# Variants of a nanobody against Mucorales GTP-binding protein 8

A loop tyrosine, set just after two consecutive cysteines, was the most distinctive residue of this site on GTP-binding protein 8 from Mucorales. The same loop carried an isoleucine, and the helix leading into it ended in a pair of glutamates, which put a largely nonpolar surface beside an acidic one.

Target sequence: MDQAPDLQGRPEVAFVGRSNVGKSTLINTLTNNSKLVKTSSKPGHTRLLNFFNLGNQLTLVDMPGYGYRSKAEWGDLILDYLNTRRQLKRLFLLIDPVAGIKETDKMLIKQLDIQAVSFQVILTKRDKLSDEEFHRSRSSIEEYLAEESICCYPQLLVTGKKRKSKPGDAEYMEQELTRVKCAILSAAQLI

Starting nanobody (VHH): QGQLVESGGGLVQPGGSLRLSCADAGDNFSSYNMGWYRQAPGKERELVARITVRGRTGYADFVKGRFTISRDNAKSTLYLQMNSLKPEDTAMYYCARMEKRPDLQQYWGQGTRVTVSA

This is the structural model for those sequences.
């Protein structure tokens, strides 16, 4: 990543997860609700990463989903990124609570702990589960993280579509999106 | 707020032993998963050993079998017993815990130096 944009020490956050976990939906929501502007990248491994700037204050890095390419290629990309981007303040790991924590998620969590990289989990697709199913999946994921991680922020974040048939759901999901935005800004020390 | 203070480092010969201590002056030591990390000159920090709140341990592949992590919640102290030390173990050693506040980065101690040389 020595050829990635050097944005003058700007704090950096990264987004990662399995392909189709809902990462592109979240990033589109964030870019549509802010002045995030995609930046040019230099040749090399940075062509696989998408960089977005919020003015001169913050860089958001969108990593390709694991499961899209070979495990070895994705592993090399993440290791290279973690070893070279000193501005990275927090990595947001997206997990689909319908699927739960997969073995590839566990391998990444182990690597983040090995390299002392702070991370926080976002549970996606909240709208796909009943309240009972969601709380059961969330509790299972929380237990795994409490037992198996050092560098994980304990507060889980949640994203999903607004459910029209559920009273109060639009406000709930908007509050959850606000918590995601606050976590990003807090990681960047902008609030 | 917590403060982590590492001690017990020093100069040892290959094959020697050291016991590192990490005192946590903060509240709620027993509520954190803890880890020992090391950083050699010119290298990134890397995990050496971890211990969870329930006492489950884990070790990096390069140190498994030679080092033992433990914790004493009554004394708010984390330990690393290091045996059969090799020159490759020369590094600054840090203990770490994750702060629960989302506005803080991972909290590190100041470190203790371990030098393994003939």
């Amino acid at each position: 990543m020595d050829q990635a944009p050097d944005l003058q020490g700007r704090p950096e956050v990264a987004f990662v997860g399995r392909s189709n976990v809902g990462k592109s939906t979240l990033i589109n929501t964030l870019t549509n609700n802010s002045k995030l502007v995609k930046t040019s990248s230099k040749p090399g491994h940075t062509r696989l990463l998408n960089f977005f700037n919020l003015g001169n204050q913050l860089t958001l890095v969108d990593m390709p989903g694991y499961g899209y390419r070979s495990k070895a290629e994705w592993g090399d990309l993440i290791l290279d990124y973690l070893n070279t981007r000193r501005q990275l303040k927090r990595l947001f790991l997206l997990i689909d609570p319908v699927a739960g924590i997969k073995e590839t998620d566990k391998m990444l969590i182990k690597q983040l702990d090995i390299q002392a990289v702070s991370f926080q989990v976002i549970l996606t697709k909240r709208d796909k589960l009943s309240d009972e199913e969601f709380h059961r999946s969330r509790s299972s994921i929380e237990e795994y993280l409490a037992e198996e991680s050092i560098c994980c922020y304990p507060q889980l974040l949640v994203t999903g579509k607004k459910r029209k048939s559920k009273p109060g759901d639009a406000e709930y999901m908007e509050q959850e999106l606000t918590r995601v935005k606050c976590a990003i800004l807090s990681a960047a020390q902008l609030i | 707020q917590g403060q982590l203070v590492e001690s017990g480092g020093g100069l040892v010969q290959p094959g020697g032993s050291l016991r590192l201590s990490c005192a946590d002056a903060g509240d709620n030591f027993s509520s954190y998963n803890m880890g020992w990390y090391r950083q050699a000159p010119g290298k990134e920090r890397e995990l050496v050993a971890r211990i969870t709140v329930r006492g489950r341990t884990g070790y990096a592949d390069f140190v498994k079998g030679r080092f033992t992590i433990s914790r004493d919640n009554a004394k708010s102290t984390l330990y690393l017993q290091m045996n059969s030390l090799k020159p490759e173990d020369t590094a600054m050693y840090y203990c770490a815990r994750m702060e629960k506040r989302p506005d803080l980065q991972q909290y590190w101690g100041q470190g203790t130096r371990v030098t393994v040389s003939a």

All structures and outcomes here were computed predictions, and none was verified by measurement. Residues are numbered sequentially along each chain, without an antibody numbering scheme.

In the starting model, Arg50, Arg54 and Arg56 of the binder's CDR2 faced target Glu147 and Glu148, while Asn33 of CDR1 and Met98 of CDR3 met the target loop from Ser149 to Tyr153. Framework residues Tyr37, Leu47 and Trp108 covered target Asp113, Ile114 and Ala116. Each variant was made from the parent sequence, meaning the best design up to that point, and compared with it. All changes were in the binder.

1. After R50G+D103R, predicted binding was greatly reduced. Binder Arg50 had formed a salt bridge with target Glu148 and lain against Ile150, whereas Asp103 in CDR3 had only grazed target Ser186. Glycine offers neither charge nor a side chain for packing, and the variant could not be placed reliably on the target. Losing Arg50 seemed the likelier cause, although the two changes were not separated.

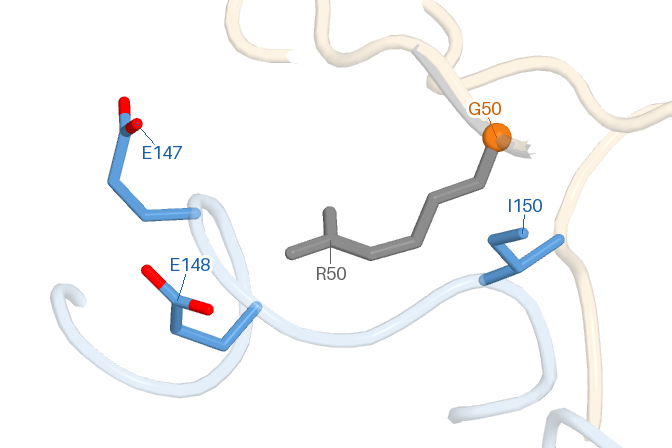
R50G laid onto the parent's pose, with the old side chain in gray, the new residue in orange and target Glu147, Glu148 and Ile150 in blue. Throughout, dashed lines are the polar contacts of just the one model drawn; the discussion ignores those that don't recur across predictions.

2. In terms of modelled binding, R56W+E99D was a long step backward from the parent sequence. Binder Arg56 had paired with target Glu148, and Glu99 in CDR3 had just brushed target Tyr153 and Pro154. No dependable pose emerged. Putting a bulky, neutral indole in place of a cation beside a carboxylate probably mattered more than shortening a peripheral acid.

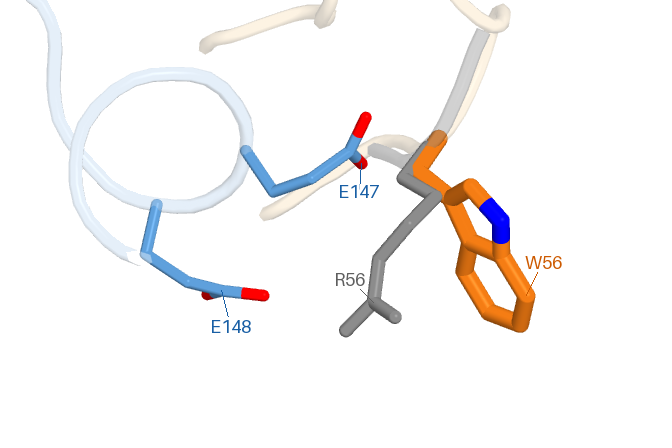
R56W laid onto the parent's pose, beside target Glu147 and Glu148.

3. Binding after M98L was predicted to be far weaker. Binder Met98 had rested along target Cys151, Cys152 and Tyr153, and with leucine there the complex was no longer well defined. Since leucine is also hydrophobic, shape was the likely issue: methionine's longer, unbranched chain may follow this loop in a way that a forked side chain cannot.

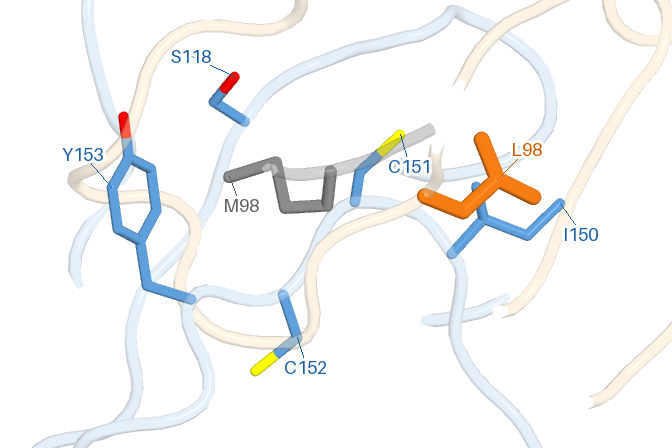
M98L laid onto the parent's pose, with target Ile150, Cys151, Cys152 and Tyr153.

4. With R54F+K100S, computed binding fell sharply. Binder Arg54 had lain against target Glu147 and formed a salt bridge with it, while Lys100 in CDR3 had made no lasting contact. Both changes removed positive charge from a binder facing an acidic patch, but the variant's placement was too uncertain to show which did the harm.

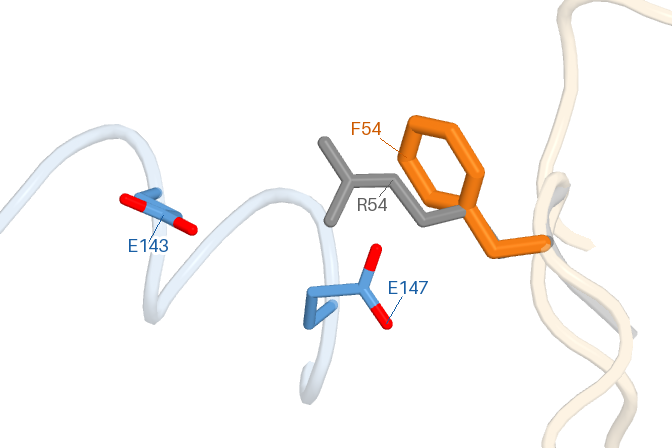
R54F laid onto the parent's pose, near target Glu143 and Glu147.

5. R50K+R54W was a large setback for predicted binding. In the parent sequence, binder Arg50 had engaged target Glu148 and Ile150, and binder Arg54 had engaged Glu147; the variant found no convincing orientation. Keeping a positive charge at position 50 was thus not enough in this pairing. Lysine may have substituted poorly for the broad guanidinium group, tryptophan may have suited the glutamate badly, or both.

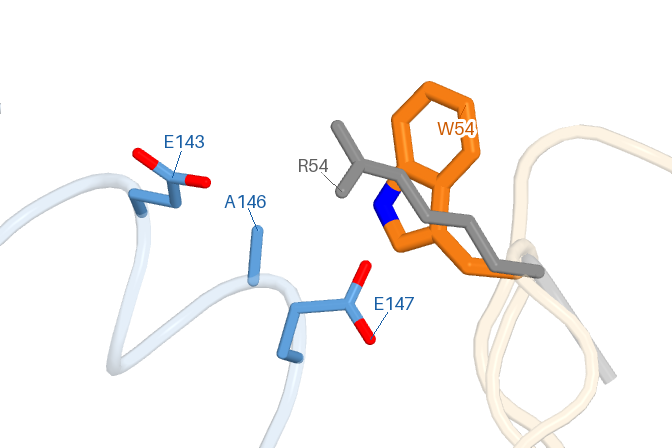
R54W laid onto the parent's pose, near target Glu143, Ala146 and Glu147.

6. Binding after R50L was expected to be much weaker. Leucine could in principle have kept some of binder Arg50's nonpolar contact with target Ile150, but not its salt bridge to Glu148, and no trustworthy complex resulted. Made alone, this change showed that the position mattered in its own right, probably through arginine's reach and charged tip.

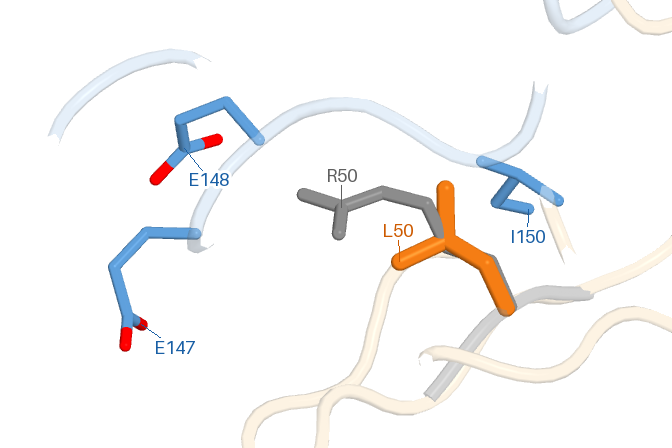
R50L laid onto the parent's pose, with target Glu147, Glu148 and Ile150.

7. After R54K+M98E, modelled binding was severely reduced. Lysine preserved the charge that binder Arg54 had presented to target Glu147, whereas glutamate put a carboxylate where Met98 had covered target Cys151 through Tyr153. The pose became uncertain. The cost of burying an acid against that mostly nonpolar loop was the more plausible explanation.

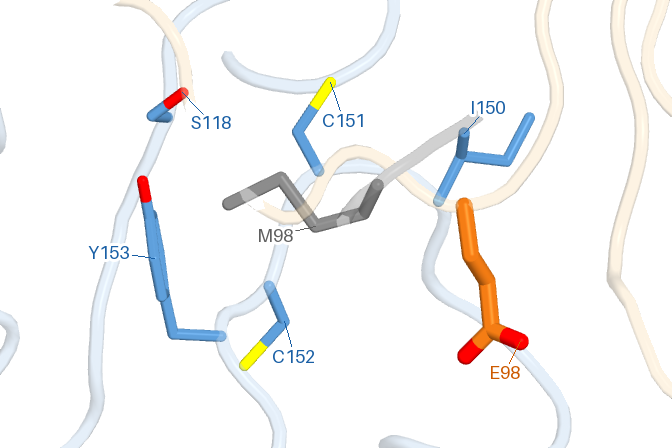
M98E with target Ser118 and the loop from Ile150 to Tyr153.

8. For predicted binding, R50M+Q105Y was a major step down from the parent sequence. Gln105 in CDR3 had scarcely reached target Gln189, so the main contacts at stake were again those of binder Arg50 with target Glu148 and Ile150. Methionine is long and flexible but uncharged. The lack of a settled pose fitted a need for arginine here, though the new tyrosine may have contributed.

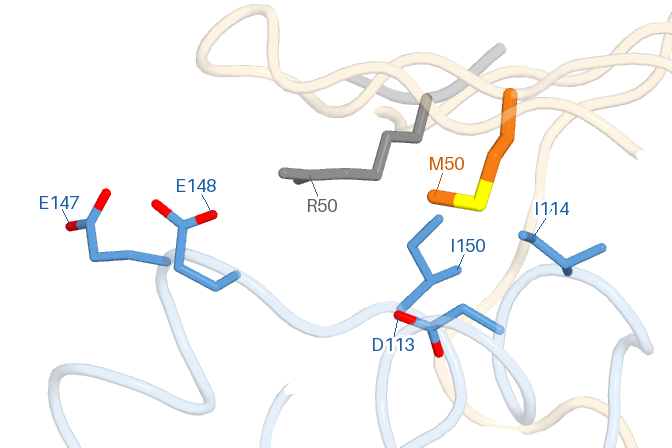
R50M among target Asp113, Ile114, Glu147, Glu148 and Ile150.

9. Binding after Q106L was predicted to be stronger. Gln106 in CDR3 had only skimmed target Ala116, Ser118, Ile150 and Cys151, whereas leucine settled against Ala116 and Cys151. A hydrocarbon side chain presumably suited these small, nonpolar neighbours better than an amide did. Elsewhere, binder Arg56 gained packing against target Glu148, and binder Met98 against Ile150. This variant became the parent sequence.

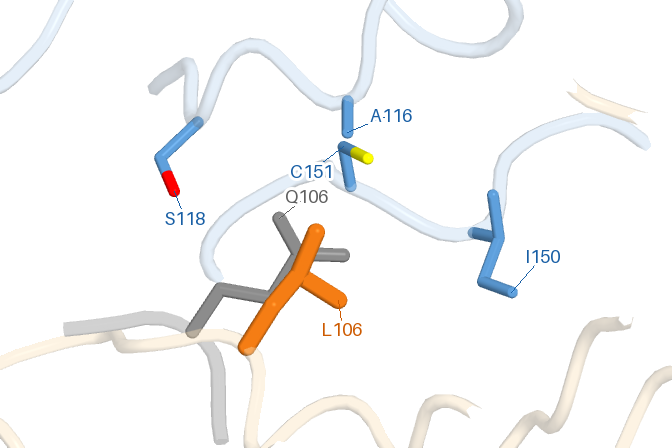
Q106L with target Ala116, Ser118, Ile150 and Cys151.

10. With N33R+G35Q, computed binding dropped steeply. In CDR1, Asn33 had hydrogen-bonded to the backbone of target Ser149 and leaned on Ile150, which binder Gly35 also lightly touched. Both replacements were larger, and the variant had no reliable placement. Crowding around target Ile150 was a reasonable inference, as was loss of the backbone hydrogen bond.

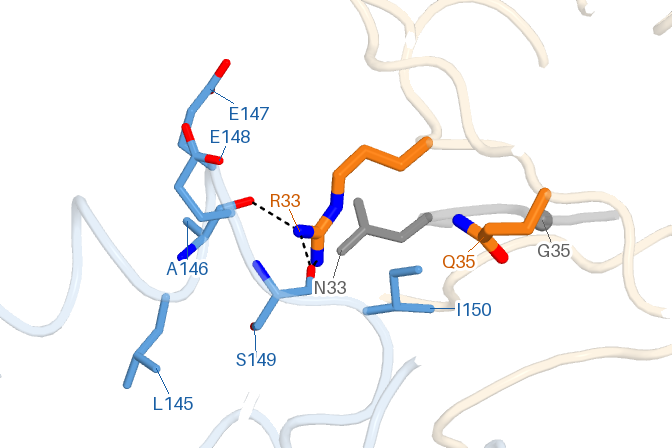
N33R+G35Q beside the target stretch from Leu145 to Ile150.

11. R54F+R56S was a heavy loss in predicted binding relative to the parent sequence. Binder Arg54 had formed salt bridges with target Glu143 and Glu147, while Arg56 had lain across Glu147 and Glu148 and paired with the latter. Neither phenylalanine nor serine could balance this cluster of negative charge, which probably explained why no clear binding mode remained.

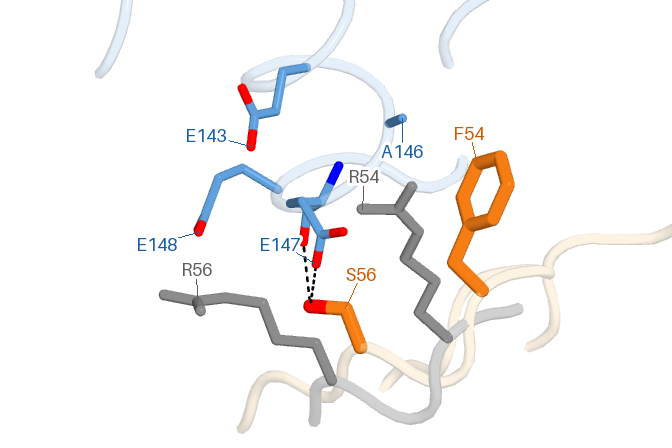
R54F+R56S with target Glu143, Ala146, Glu147 and Glu148.

12. Modelled binding after T52N was weaker. Thr52 in CDR2 had sat against target Glu147, but asparagine made only glancing contact with Ala146 and Glu147. Binder Arg56 gained a salt bridge to Glu147 yet lost its packing against Glu148; binder Arg54 lost its packing against Glu147, and Asn33 its hydrogen bond to the target Ser149 backbone. In this setting, a small substitution apparently disturbed the fit of its neighbours.

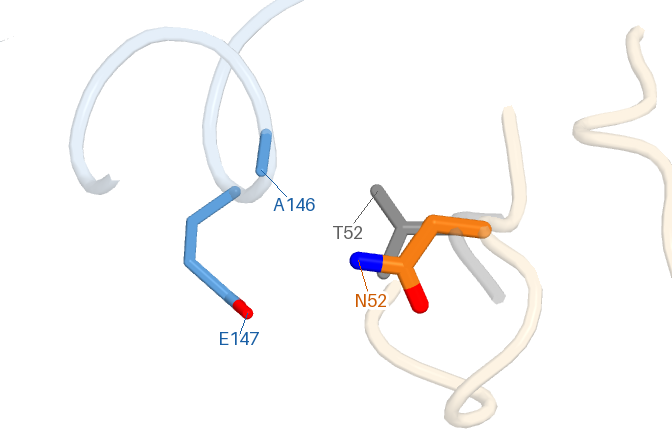
T52N beside target Ala146 and Glu147.

13. After R54N+R56K, predicted binding was essentially unchanged. Binder Lys56 kept the salt bridge and close contact with target Glu148, while Asn54 made a hydrogen bond to Glu147 in place of arginine's salt bridges to Glu143 and Glu147. Position 54 could evidently manage with a neutral polar group, at least while position 56 stayed positive. The changes were not carried forward.

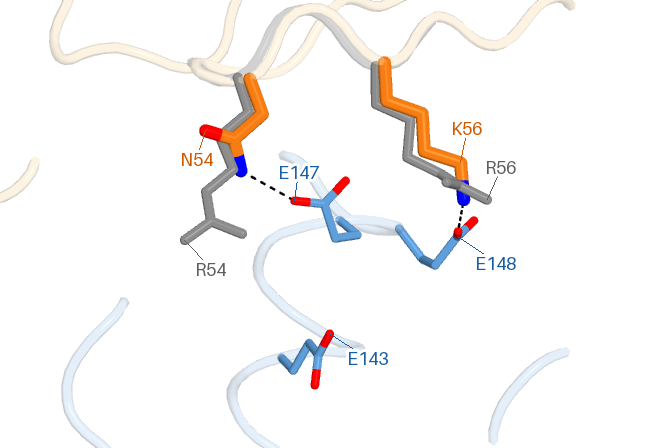
R54N+R56K with target Glu143, Glu147 and Glu148.

14. In terms of computed binding, G35I was a large step backward. Binder Gly35 had been in faint contact with target Ile150, and an isoleucine might have added packing there, but the nanobody instead lost any well-defined position. There was probably no room for a branched side chain, either against the target or among the binder's own residues, consistent with the earlier variant containing G35Q.

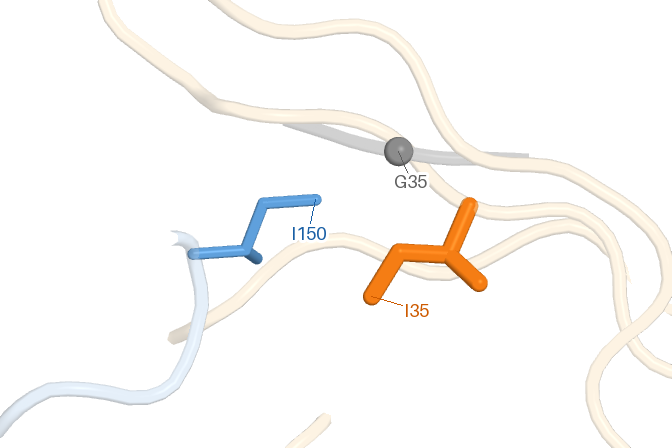
G35I next to target Ile150.

15. Binding after R101S+L104G was expected to be stronger. In CDR3, the side-chain contact of Leu104 with target Tyr153 gave way to a hydrogen bond from the Gly104 backbone to that tyrosine. Position 101 stayed marginal, brushing target Pro154 instead of Tyr153. Binder Asn33 gained a hydrogen bond to the target Ala146 backbone but lost packing against Ile150, and binder Tyr37 gained packing against target Asp113. Binder Arg50 gave up a hydrogen bond to the Glu147 backbone and its packing against Glu148. Glycine's flexibility may have let the loop approach differently, though neither change could be credited alone. Both entered the parent sequence.

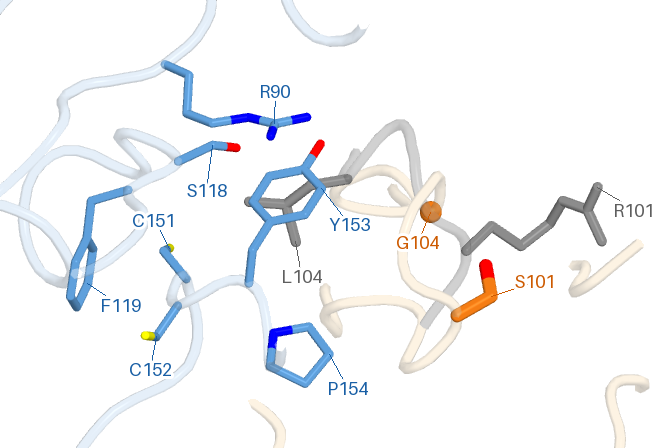
R101S+L104G with target residues including Cys151, Cys152, Tyr153 and Pro154.

16. With R54I+M98H, predicted binding was much reduced. Isoleucine could offer target Glu147 neither the salt bridge of binder Arg54 nor a side-chain hydrogen bond, and histidine put a rigid, polar ring where Met98 had followed target Cys151 through Tyr153. Either change could have accounted for the absence of a credible pose.

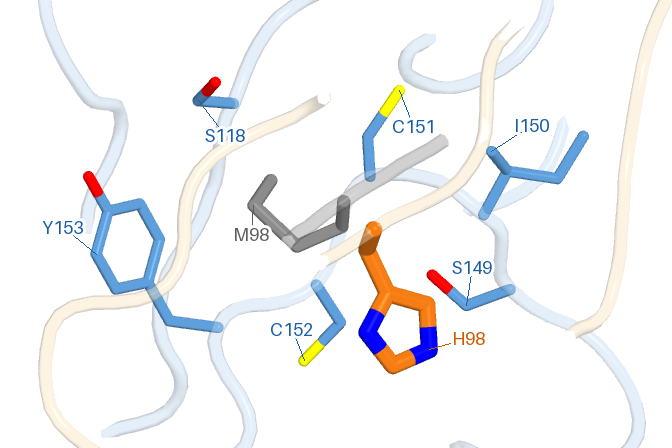
M98H with target Ser118 and the loop from Ser149 to Tyr153.

17. R56W was a substantial retreat from the parent sequence in modelled binding. Binder Arg56 had made a salt bridge to target Glu148 and a hydrogen bond to the Glu147 backbone, whereas tryptophan merely grazed Glu147. Binder Tyr37 also shifted its packing from target Asp113 to Ile150. Set beside the tolerated lysine, this isolated change suggested that position 56 needed positive charge, for which bulk was no substitute.

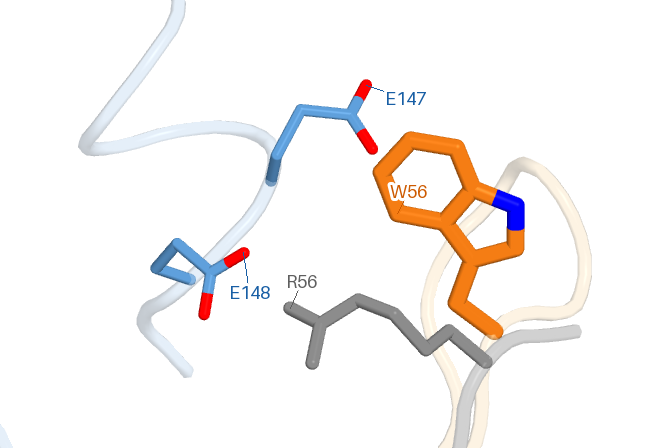
R56W beside target Glu147 and Glu148.

18. Binding after T52N+E99D was predicted to be stronger. In this parent sequence, binder Thr52 had only lightly touched target Glu147, and asparagine now formed a hydrogen bond to that residue's backbone. Binder Asp99, like the glutamate before it, hardly reached target Pro154. T52N alone had been unfavourable earlier, so the difference may have come from E99D, from the intervening CDR3 changes, or from threonine having less contact to lose. Both changes were kept.

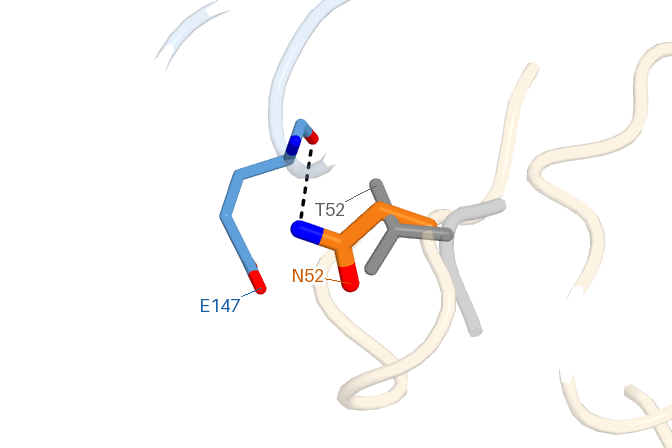
T52N beside target Glu147.

The best design overall was variant 18, which carried T52N+E99D+R101S+L104G+Q106L and was predicted to bind far better than the start, with a confidently modelled interface.

Final nanobody: QGQLVESGGGLVQPGGSLRLSCADAGDNFSSYNMGWYRQAPGKERELVARINVRGRTGYADFVKGRFTISRDNAKSTLYLQMNSLKPEDTAMYYCARMDKSPDGQLYWGQGTRVTVSA

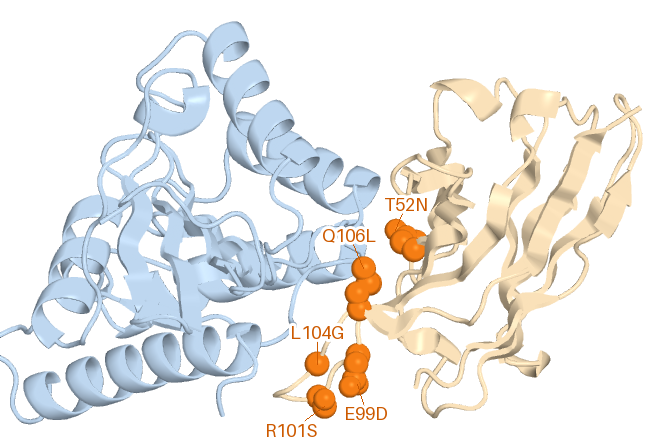
The whole final complex, with the target in pale blue, the binder in pale orange and the side chains that differ from the start as orange spheres.

Against the target's acidic helix end, the predictions favored a positively charged, polar CDR2. Arginine was preferred at binder position 50, where in the final model it paired with target Asp113, hydrogen-bonded to the Glu148 backbone and lay against Ile150. Position 56 called for a cation facing Glu148, and position 54 for a polar partner to Glu147; arginine served at both, and Lys56 with Asn54 did about as well. Asn52 was favored only alongside Asp99 and the altered CDR3.

Against the target's nonpolar loop, the predictions favored methionine at binder position 98, leucine at 106 and, together with Ser101, a glycine at 104 whose backbone reached target Tyr153. They also supported keeping binder Asn33 for its hydrogen bonds to the target backbone, and Gly35 for the room it probably left near Ile150. Framework Tyr37, Leu47 and Trp108 met target Asp113, Ile114 and Ala116, and binder Glu44 paired with target Arg86, but none of these was varied. The changes to avoid, by these predictions, were hydrophobic replacements for the CDR2 arginines, added bulk at position 35, and branched, acidic or ring-bearing substitutes for Met98.